Changes to an antibody Fv directed at a sliding clamp from Pyrobaculum aerophilum

The surface covered by the binder lay on DNA polymerase sliding clamp 1 (pcn1) of Pyrobaculum aerophilum. It consisted of a patch of hydrophobic strand residues together with loops bearing prolines and both acidic and basic side chains. All structures and all gains or losses in binding described here were computed, and none was checked by experiment.

Target sequence: MAKQVLTYIDAKEFAYIIDSISVLVEEANFLIRNDGLYLRALDVSRTAMVDLAIPKESFEEFPEVEELRFGLNFKELKKLLRRVKKGDKISMEFEEGRVRIKLIGKSVRSIVVPSIEVVGEELPTPKVVYTAMVKAASDVLATAVKDADAVADEVKFEASEEALIISASSDKGEVEVKLDKNSELVYEFDVKEPASARFSLEYLVDITSKTSKISDIVTIELATAKPIYLSFDIPAGGKISYFIAPRVE

Starting Fv: VH: QVQLQQSGPGLVKPSQTLSLTCAISGDSVSSNSAAWNWIRQSPSRGLEWLGRTYYRSKWYNDYAESVKSRITINPDTSKNQFSLQLNSVTPEDTAVYYCARDEGSQADMEDYFGTGAFDIWGQGTMVTVSS VL: DIQMTQSPSSLSASVGDRVTITCRTSQSISSYLNWYQQKPGKAPKLLIYAASSLQSGVPSRFSGSGSGTDFTLTISSLQPEDFATYYCQQSYTFGQGTKVEIK

Predicted complex (target, then binder):
């Protein structure tokens, strides 16, 4: 077989990307095409989807293939990635039934993990027409959802022409975070139609906490009673994003 | 081609249990892309969704709030069918009962990949609740 | 819960007429509204899914449109077999029906 290697220059960033995906799943298929690296997976309850796209230009080395598909379990990969140091590169060499993963810095540290069979068809893009978009500081969203989690199991997002309101209420208390369209922490605000939806906090705290280490900016898209779309641009190129299904009623 | 064939009694006495069965041909009750529903229709309430059963790594059920305390929907993989049991019936439960397939879940991301439409229906069973 | 209201509740029409039926929902939902046809003594039959997509085997004289809270089913030239009751549906909730009768 021809040697098939991909090398990502910022191993720390790659580690944050893996941590972010693993909020939803313990294993998933990576798809390498001639133009980039892709991953799309649903959590076990099918209420959340993660979507990763990294163009080949973001890699120092990238395989020349029409298509290469690998399933990985993240448990062993995360053990290696905890040892990542600033300046390390990460390289993945794809072999029959296994993947050789190297951290390349002052020394080379590596593991070999099996390529596993992850059952499931390729997931289509969710069919949602969004009416509100807010681009803001990612740590502001992370703090808002963490505050909501302290009082409730569910959070409400309300977008109006003036602000995005993130709120939660229970017999433990009430939380409200208002992101005014003119706030210095709001970078873009485009509300074509007001939107309101409620979401489980099950994944939101971990998603926003881990992805804020990848990007300082989150794009939030909403439509009434539709999945929330959270998108994070990767500094080296590409995007990691999430859809979370709304609570019904 | 997928077909649904219903069976069960058309007359049930008040306070007893209504029981219906829907046999599936051309698809599997354990299909990971389908959900299996019961819907009823009466002149006073029109079409009313009652609940569903579906397999996604394990079995799930969803029930309408109006009947949640009285309803059970069970799959039978060995016979490739699913059933409806509605306890403690009253004359208000008199209706034509349909089984139907949809592809997707109302409460999860799969509903946003497709339509959530009922594309295949059983023939219907008229059930009268009368003493 | 979503509340669904169809208009009109009934109409009379002749073969060849253009027929328009509307469905109003209590919440703004983008394109996930479905239309069914039901003839007496028969199960409903899916016509249109996702607001405007024509189900396989359904004649092209049927079309759907709309977004937000307002959706429309149109029959461009009514045929004898189209005299039936029509239902809209979203989120496992059905409209009350529109009966199309011969004039």
């Amino acid at each position: 077989m021809a040697k098939q290697v991909l090398t990502y220059i910022d191993a720390k960033e790659f580690a944050y990307i893996i941590d972010s995906i693993s909020v939803l799943v313990e294993e998933a298929n990576f798809l390498i095409r001639n133009d980039g690296l892709y991953l799309r997976a649903l959590d076990v309850s099918r209420t959340a989807m993660v979507d990763l796209a990294i163009p080949k230009e973001s890699f120092e080395e990238f395989p020349e293939v029409e298509e290469l598909r690998f399933g990985l379990n993240f448990k062993e990969l995360k053990k290696l990635l905890r040892r990542v140091k600033k300046g390390d590169k990460i390289s993945m060499e794809f072999e029959e039934g296994r993947v050789r993963i190297k951290l390349i810095g002052k020394s080379v540290r590596s593991i070999v993990v099996p390529s596993i069979e992850v059952v499931g068809e390729e997931l289509p893009t969710p069919k949602v027409v969004y009416t509100a978009m807010v681009k803001a500081a990612s740590d502001v969203l992370a703090t808002a959802v963490k505050d909501a989690d302290a009082v409730a199991d569910e959070v409400k997002f309300e977008a109006s022409e003036e602000a995005l309101i993130i709120s939660a209420s229970s017999d433990k208390g009430e939380v409200e975070v208002k992101l005014d369209k003119n706030s210095e922490l709001v970078y873009e605000f485009d509300v074509k139609e007001p939107a309101s939806a409620r979401f489980s906090l099950e994944y939101l705290v971990d998603i926003t906490s881990k992805t804020s280490k990848i990007s300082d900016i989150v794009t939030i898209e909403l439509a009434t009673a539709k999945p929330i779309y959270l998108s994070f641009d990767i500094p080296a190129g590409g995007k990691i994003s999430y859809f979370i299904a709304p609570r019904v009623e | 081609q997928v077909q649904l064939q219903q069976s069960g009694p058309g007359l049930v006495k008040p306070s007893q249990t209504l029981s219906l069965t829907c046999a599936i041909s051309g698809d599997s009750v354990s299909s990971n892309s389908a959900a299996w529903n019961w819907i009823r229709q009466s002149p006073s309430r029109g079409l009313e969704w009652l609940g569903r059963t579906y397999y996604r790594s394990k079995w799930y059920n969803d029930y309408a709030e109006s009947v949640k305390s009285r309803i059970t929907i069970n799959p039978d993989t060995s016979k490739n069918q699913f059933s409806l049991q509605l306890n403690s019936v009253t004359p208000e439960d008199t209706a034509v009962y349909y089984c139907a397939r949809d592809e997707g879940s109302q409460a999860d991301m799969e509903d946003y990949f497709g339509t959530g439409a009922f594309d295949i229906w059983g023939q219907g069973t008229m059930v009268t609740v009368s003493s | 819960d979503i509340q669904m209201t169809q208009s009109p509740s009934s109409l009379s029409a002749s073969v060849g007429d253009r027929v328009t039926i509307t469905c109003r929902t209590s919440q703004s939902i983008s394109s996930y509204l479905n239309w069914y046809q039901q003839k007496p003594g028969k199960a409903p039959k899916l016509l249109i899914y996702a607001a405007s997509s024509l189900q396989s085997g359904v004649p092209s004289r049927f079309s759907g449109s709309g977004s937000g809270t307002d959706f429309t089913l149109t029959i461009s030239s009514l045929q004898p077999e189209d005299f039936a009751t029509y239902y809209c549906q979203q989120s496992y909730t059905f409209g009350q029906g529109t009966k199309v009768e011969i004039k």

Binder residues carry the prefix H: (heavy chain) or L: (light chain), and target residues have no prefix. Numbering is sequential along each chain and follows no antibody convention. Each trial was made on the best design so far, called the parent.

Trial 1. H:D108S and H:G116D, both in CDR-H3, left predicted binding as poor as that of the starting design. Together they moved a negative charge along the loop and replaced a flexible glycine. Neither design could be placed reliably on the target, so no contacts could be compared, and the starting design remained the parent.

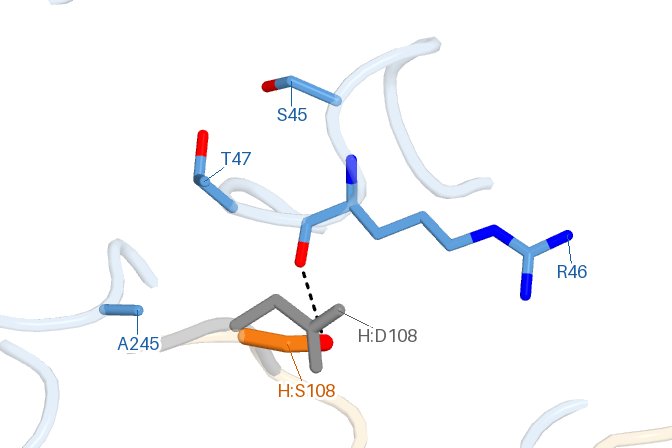
H:D108S is shown with target S45, R46, T47 and A245, with the old side chain in gray, the new one in orange and the target residues in blue. Here and below, any dashes link polar atoms that lie close in one sampled model; only those that persist from model to model count as bonds in the text.

Trial 2. Pairing H:D108S with H:T115Y in CDR-H3 gave an equally poor modelled interface. The loop lost a carboxylate and gained a large aromatic side chain, but the Fv still had no well-defined position on the clamp. Both changes were dropped.

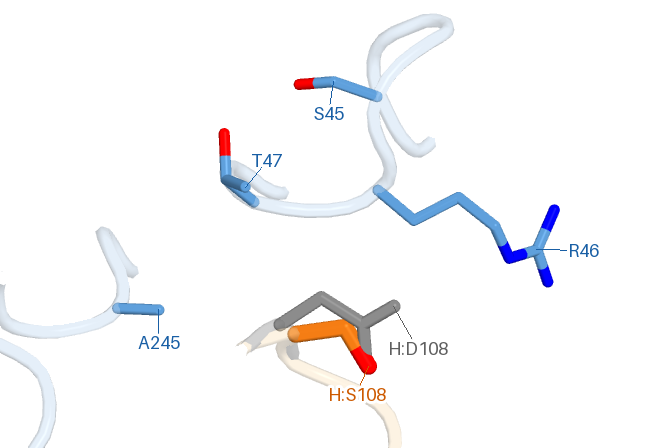
H:D108S is shown beside target S45, R46, T47 and A245.

Trial 3. With H:N61D in CDR-H2 and H:D108S in CDR-H3, predicted affinity stayed as low as the parent's. Shifting a negative charge from one loop to the other produced no dependable binding geometry, and the parent was retained.

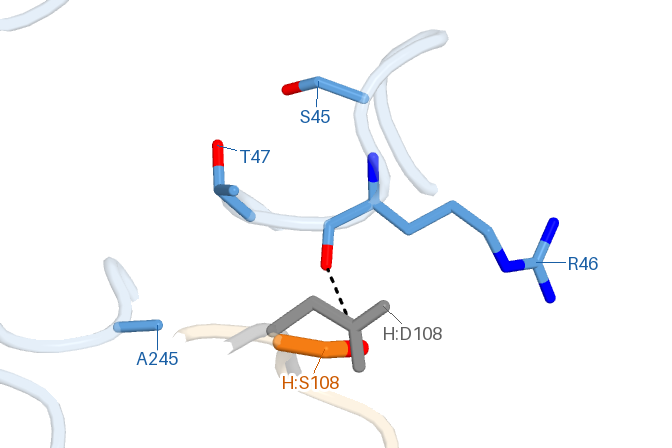
Target S45, R46, T47 and A245 are drawn around H:D108S.

Trial 4. H:D108T alone made predicted binding slightly stronger. Threonine removes the aspartate's charge, as serine does, but is also branched and carries a methyl group. The complex remained too uncertain for any contact to explain the gain. H:D108T was carried forward.

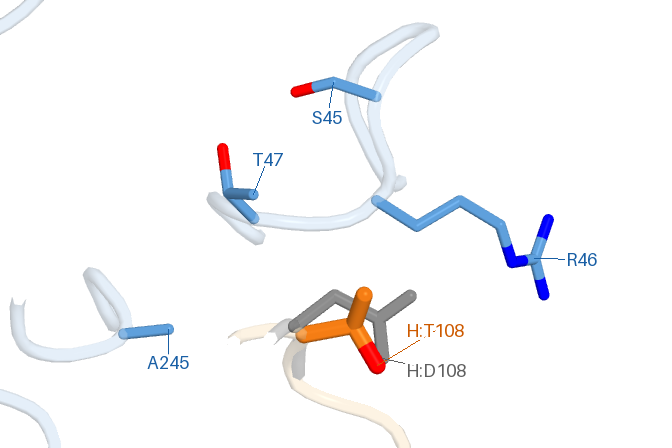
H:D108T is shown with target S45, R46, T47 and A245.

Trial 5. The adjacent CDR-H3 changes H:A107V and H:T108S left predicted affinity about the same. Branching was added at one position and removed at the next, without settling how the Fv met the target. Neither change was kept.

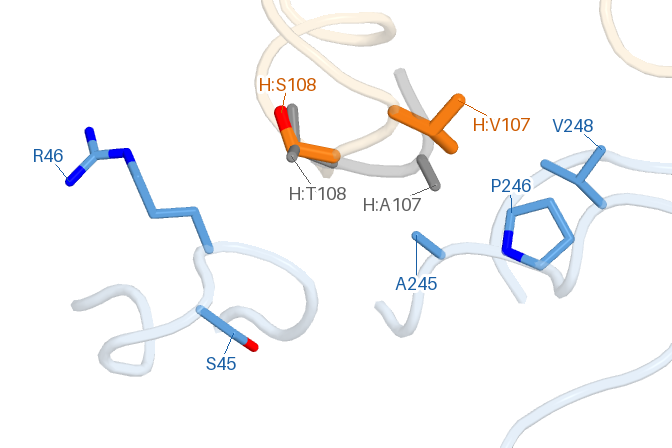
H:A107V and H:T108S are shown with target S45, R46, A245, P246 and V248.

Trial 6. When H:T108S was combined with L:S91Y in CDR-L3, predicted binding was slightly weaker. The cost could have come from the lost methyl group or the much bulkier light-chain residue, and there was no trustworthy complex in which to tell them apart. The parent stood.

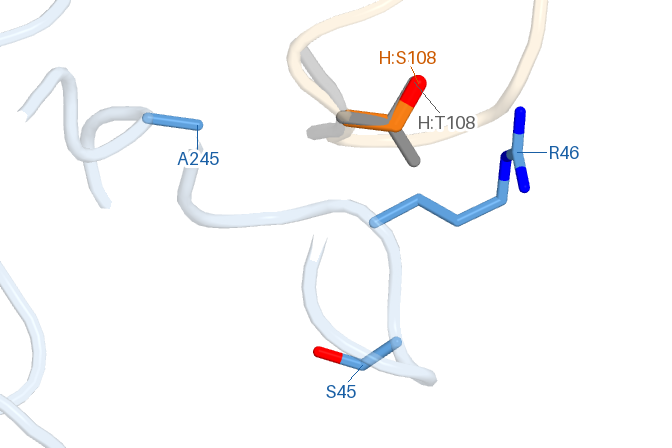
H:T108S is shown beside target S45, R46 and A245.

Trial 7. H:T108S, H:T115S and H:G116P, all in CDR-H3, left the modelled interface essentially unchanged. Both threonines lost a methyl group, and a glycine gave way to the far more restrictive proline. The placement of the Fv stayed unresolved, and the changes were discarded.

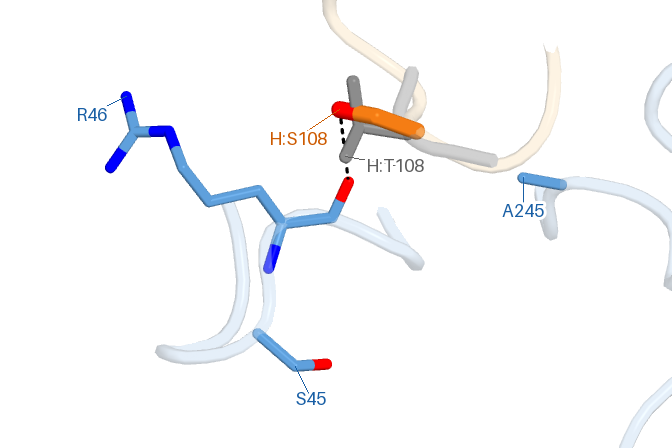
Target S45, R46 and A245 are drawn around H:T108S.

Trial 8. With the single CDR-H3 change H:D111E, the modelled interface improved greatly. The Fv now took up a well-defined position, with H:T108 against R46, H:Y112 against K226 and H:F113 against L123. In the light chain, L:S28 hydrogen-bonded to E122 and L:S31 rested on E121. H:E111 itself made no consistent contact with the target, so its effect appeared indirect. Glutamate carries the same charge as aspartate one methylene farther out, which may have suited a loop shape that presented the neighboring aromatic residues. This design became the parent.

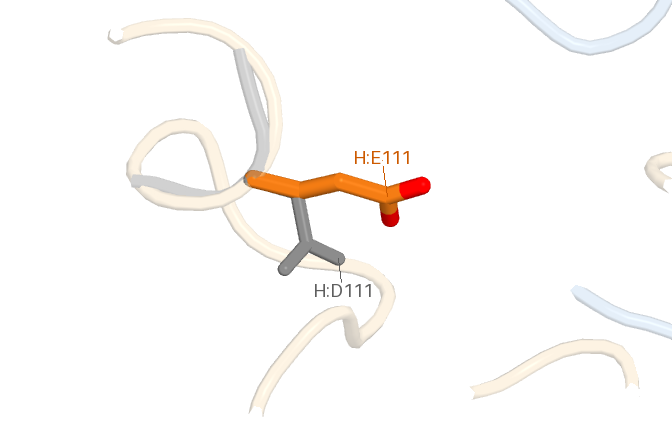
H:D111E is shown, with no target residue near enough to be drawn.

Trial 9. After H:T108S, H:E111D and H:G116H in CDR-H3, predicted binding was probably weaker. Whereas H:T108 had rested against R46, the serine only grazed R46 and A245, and H:Y112 lost its contact with K226. Neither H:111 nor H:116 engaged the target consistently before or after. The loop may have been seated less closely, although no single change could be blamed, and none was kept.

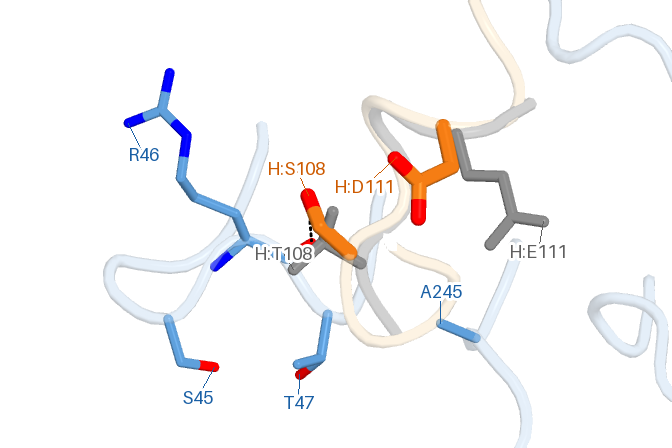
H:T108S and H:E111D are shown with target S45, R46, T47 and A245.

Trial 10. H:T108S and H:E111D were next joined by L:A50K in CDR-L2, and predicted affinity fell sharply. In the parent, H:T108 lay against R46, while H:E111 and L:A50 had no regular partner on the target. The variant could no longer be placed reliably, and the effect of the added lysine could not be separated from that of the smaller CDR-H3 side chains. The parent was retained.

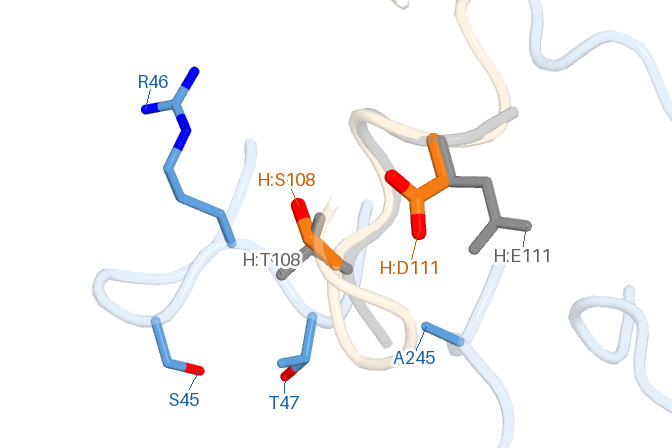
Target S45, R46, T47 and A245 are drawn with H:T108S and H:E111D.

Trial 11. Combining H:T108S, H:E111D and H:T115R made the modelled interface deteriorate markedly. The long, positively charged arginine replaced a threonine that had no persistent target contact. The defined binding geometry was lost again, which cast suspicion on the changes shared with trial 10 without isolating either. The variant was set aside.

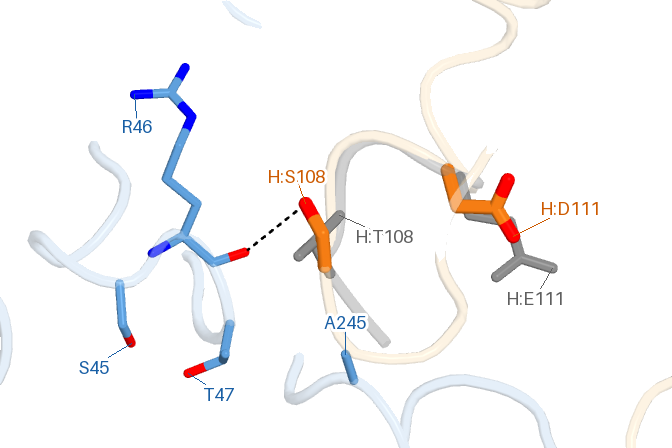
H:T108S and H:E111D are shown beside target S45, R46, T47 and A245.

Trial 12. H:E111D with H:T115P gave far weaker predicted binding. Neither CDR-H3 position had touched the target consistently in the parent, yet the whole complex became uncertain. Keeping H:T108 was therefore not enough to preserve it, and the parent stayed in place.

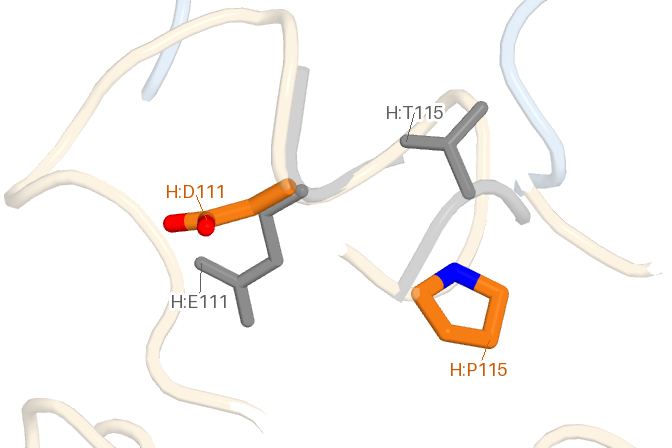
H:E111D and H:T115P are shown, with no target residue close enough to appear.

Trial 13. When H:T115P was made alone, predicted affinity rose. Like the threonine, the proline had no lasting contact with the target. The H:F113 contact with L123, the L:S28 hydrogen bond to E122 and the L:S31 contact with E121 were all lost, so the contacts did not explain the gain. Proline may instead have restrained the loop in a useful shape. This design differed from that of trial 12 only at H:111, which tied the earlier loss to aspartate there. H:T115P was carried forward.

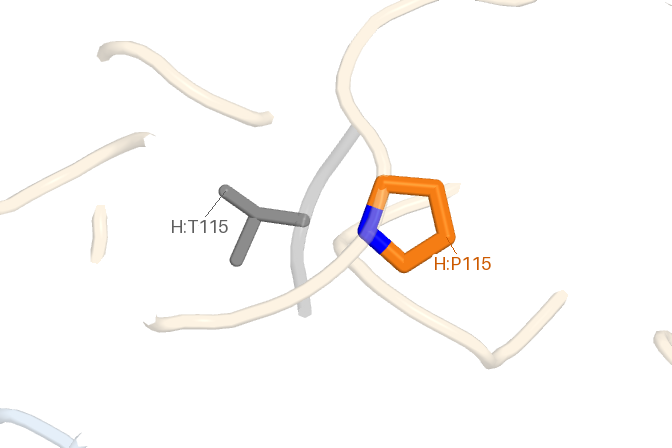
H:T115P is shown, with no target residue near enough to be drawn.

Trial 14. H:Q106P and H:G116D in CDR-H3 improved the modelled interface slightly. The proline lay against V248, as the glutamine had, and H:116 remained without a regular target partner. H:Y112 gained contact with P126 and H:F113 regained L123, while H:T108 drew away from R46. A nonpolar proline ring plausibly suits valine, and the closer fit of the aromatic residues may have helped, but neither change was tested alone. Both passed into the new parent.

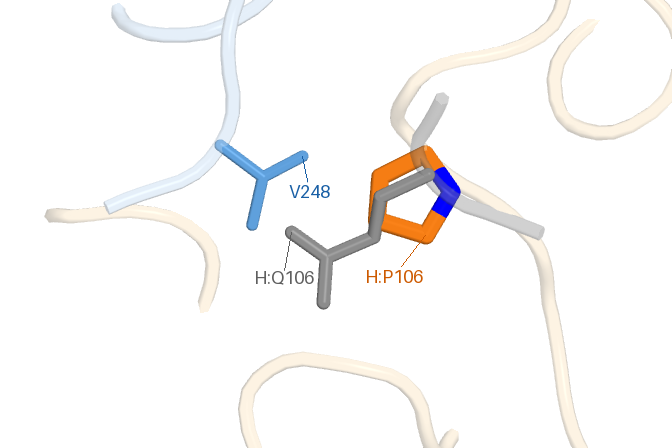
H:Q106P is shown beside target V248.

Trial 15. L:Y92W in CDR-L3 made no appreciable difference to predicted binding. Tryptophan lay against K127 just as tyrosine had, suggesting that either ring could cover this lysine. Elsewhere, H:N32 gained a hydrogen bond to the E249 backbone and L:S31 met E121. These gains may have been offset, since H:E110 came close to the like-charged E121 and H:Y112 lost P126. The tyrosine was kept.

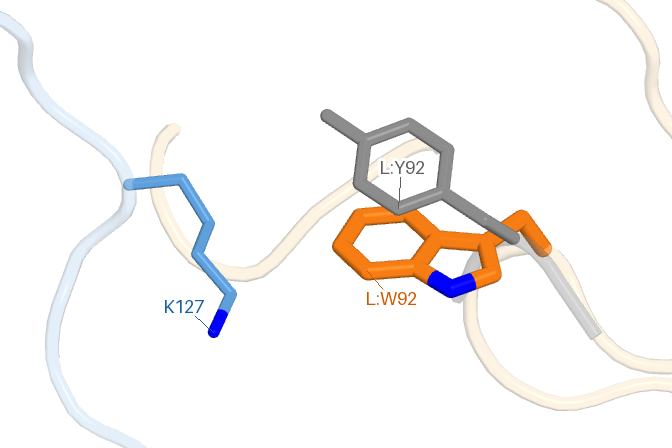
L:Y92W is shown beside target K127.

Trial 16. With H:R56Y in CDR-H2 and H:Y112W in CDR-H3, predicted affinity fell steeply. H:R56 had only brushed T224 and A225, whereas H:Y112 had nestled among P126, V128, K226, P227 and P246 and formed a main-chain hydrogen bond with the K127 backbone. The variant had no reliable position on the target. The larger indole may not have fitted this proline-lined pocket, although a cost from replacing the arginine could not be excluded. Neither change was kept.

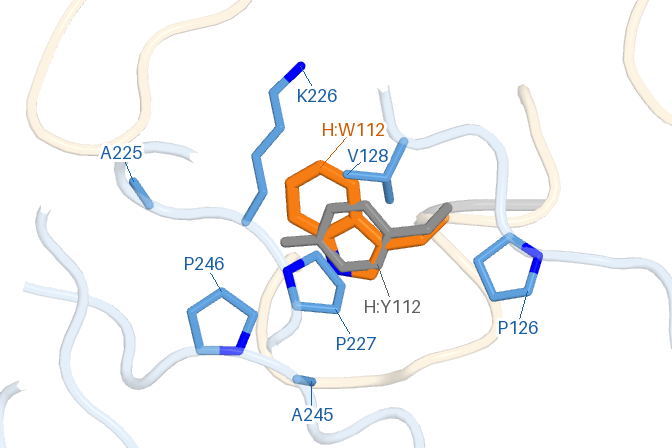
H:Y112W is shown with target P126, V128, A225, K226, P227, A245 and P246.

Trial 17. H:T108S, H:E111D and H:D116G left predicted affinity roughly level with the parent's. Where the threonine had only skimmed S45, R46 and A245, the serine hydrogen-bonded to the R46 backbone, while H:Y112 lost its contact with P126. H:111 and H:116 still made no consistent target contact. Aspartate at H:111 was thus tolerated here, unlike in trial 12. Those two variants differed only by H:Q106P and H:T108S, so one or both may have compensated. The parent was retained.

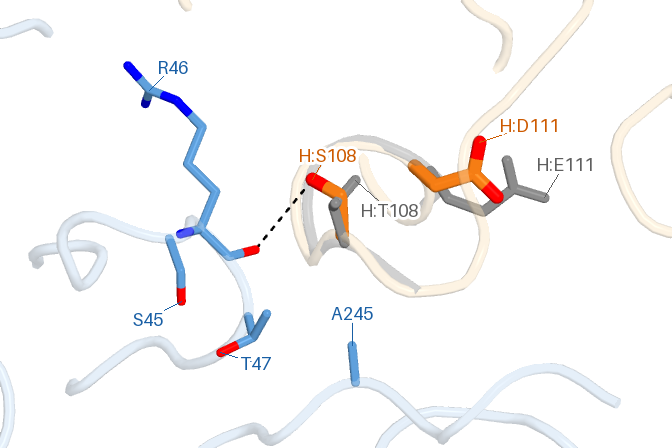
H:T108S and H:E111D are shown with target S45, R46, T47 and A245.

The best design overall was that of trial 14, which carried H:Q106P, H:D108T, H:D111E, H:T115P and H:G116D. Its predicted binding was far stronger than that of the starting Fv, and its interface was modelled with confidence.

Final Fv: VH: QVQLQQSGPGLVKPSQTLSLTCAISGDSVSSNSAAWNWIRQSPSRGLEWLGRTYYRSKWYNDYAESVKSRITINPDTSKNQFSLQLNSVTPEDTAVYYCARDEGSPATMEEYFGPDAFDIWGQGTMVTVSS VL: DIQMTQSPSSLSASVGDRVTITCRTSQSISSYLNWYQQKPGKAPKLLIYAASSLQSGVPSRFSGSGSGTDFTLTISSLQPEDFATYYCQQSYTFGQGTKVEIK

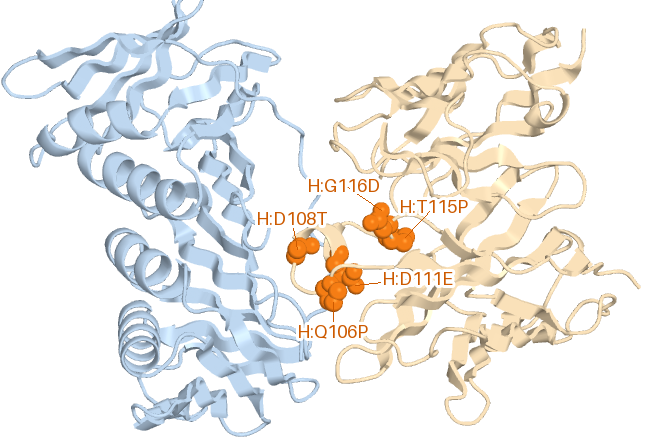
The whole final complex is shown with the target in pale blue, the binder in pale orange and the side chains that differ from the start as orange spheres.

The predictions favored a binder whose CDR-H3 covered the clamp's hydrophobic patch with large nonpolar and aromatic side chains. H:M109 sat among L42, T47, A48, P126, P227, F243, I244 and A245, with its backbone hydrogen-bonded to that of R46. H:F113 covered L42, M49, L123, P124 and P126, H:Y112 occupied the proline-lined pocket, and H:P106 met V248.

Around this core, the modelled interface used complementary charges and hydroxyl groups. H:E110 formed a salt bridge with R46, as did H:K58 with E193. Hydrogen bonds joined H:Y54 to K226, H:Y60 to the T224 backbone and L:S30 to E121, which L:S28 also touched. These residues, like H:M109 and H:F113, were never varied, so their roles were inferred from the structure alone. Against K127, tyrosine and tryptophan served about equally at L:92.

The clearest predicted gains came from glutamate at H:111 and proline at H:115, which had no consistent target contact and probably shaped the loop. At H:108, beside R46, threonine was slightly preferred to aspartate, and serine was tolerated in some combinations. The predictions argued against introducing tryptophan at H:112 together with tyrosine at H:56, and against aspartate at H:111, which matched a glutamate-bearing parent only in a loop that also held H:P106, H:S108 and H:P115.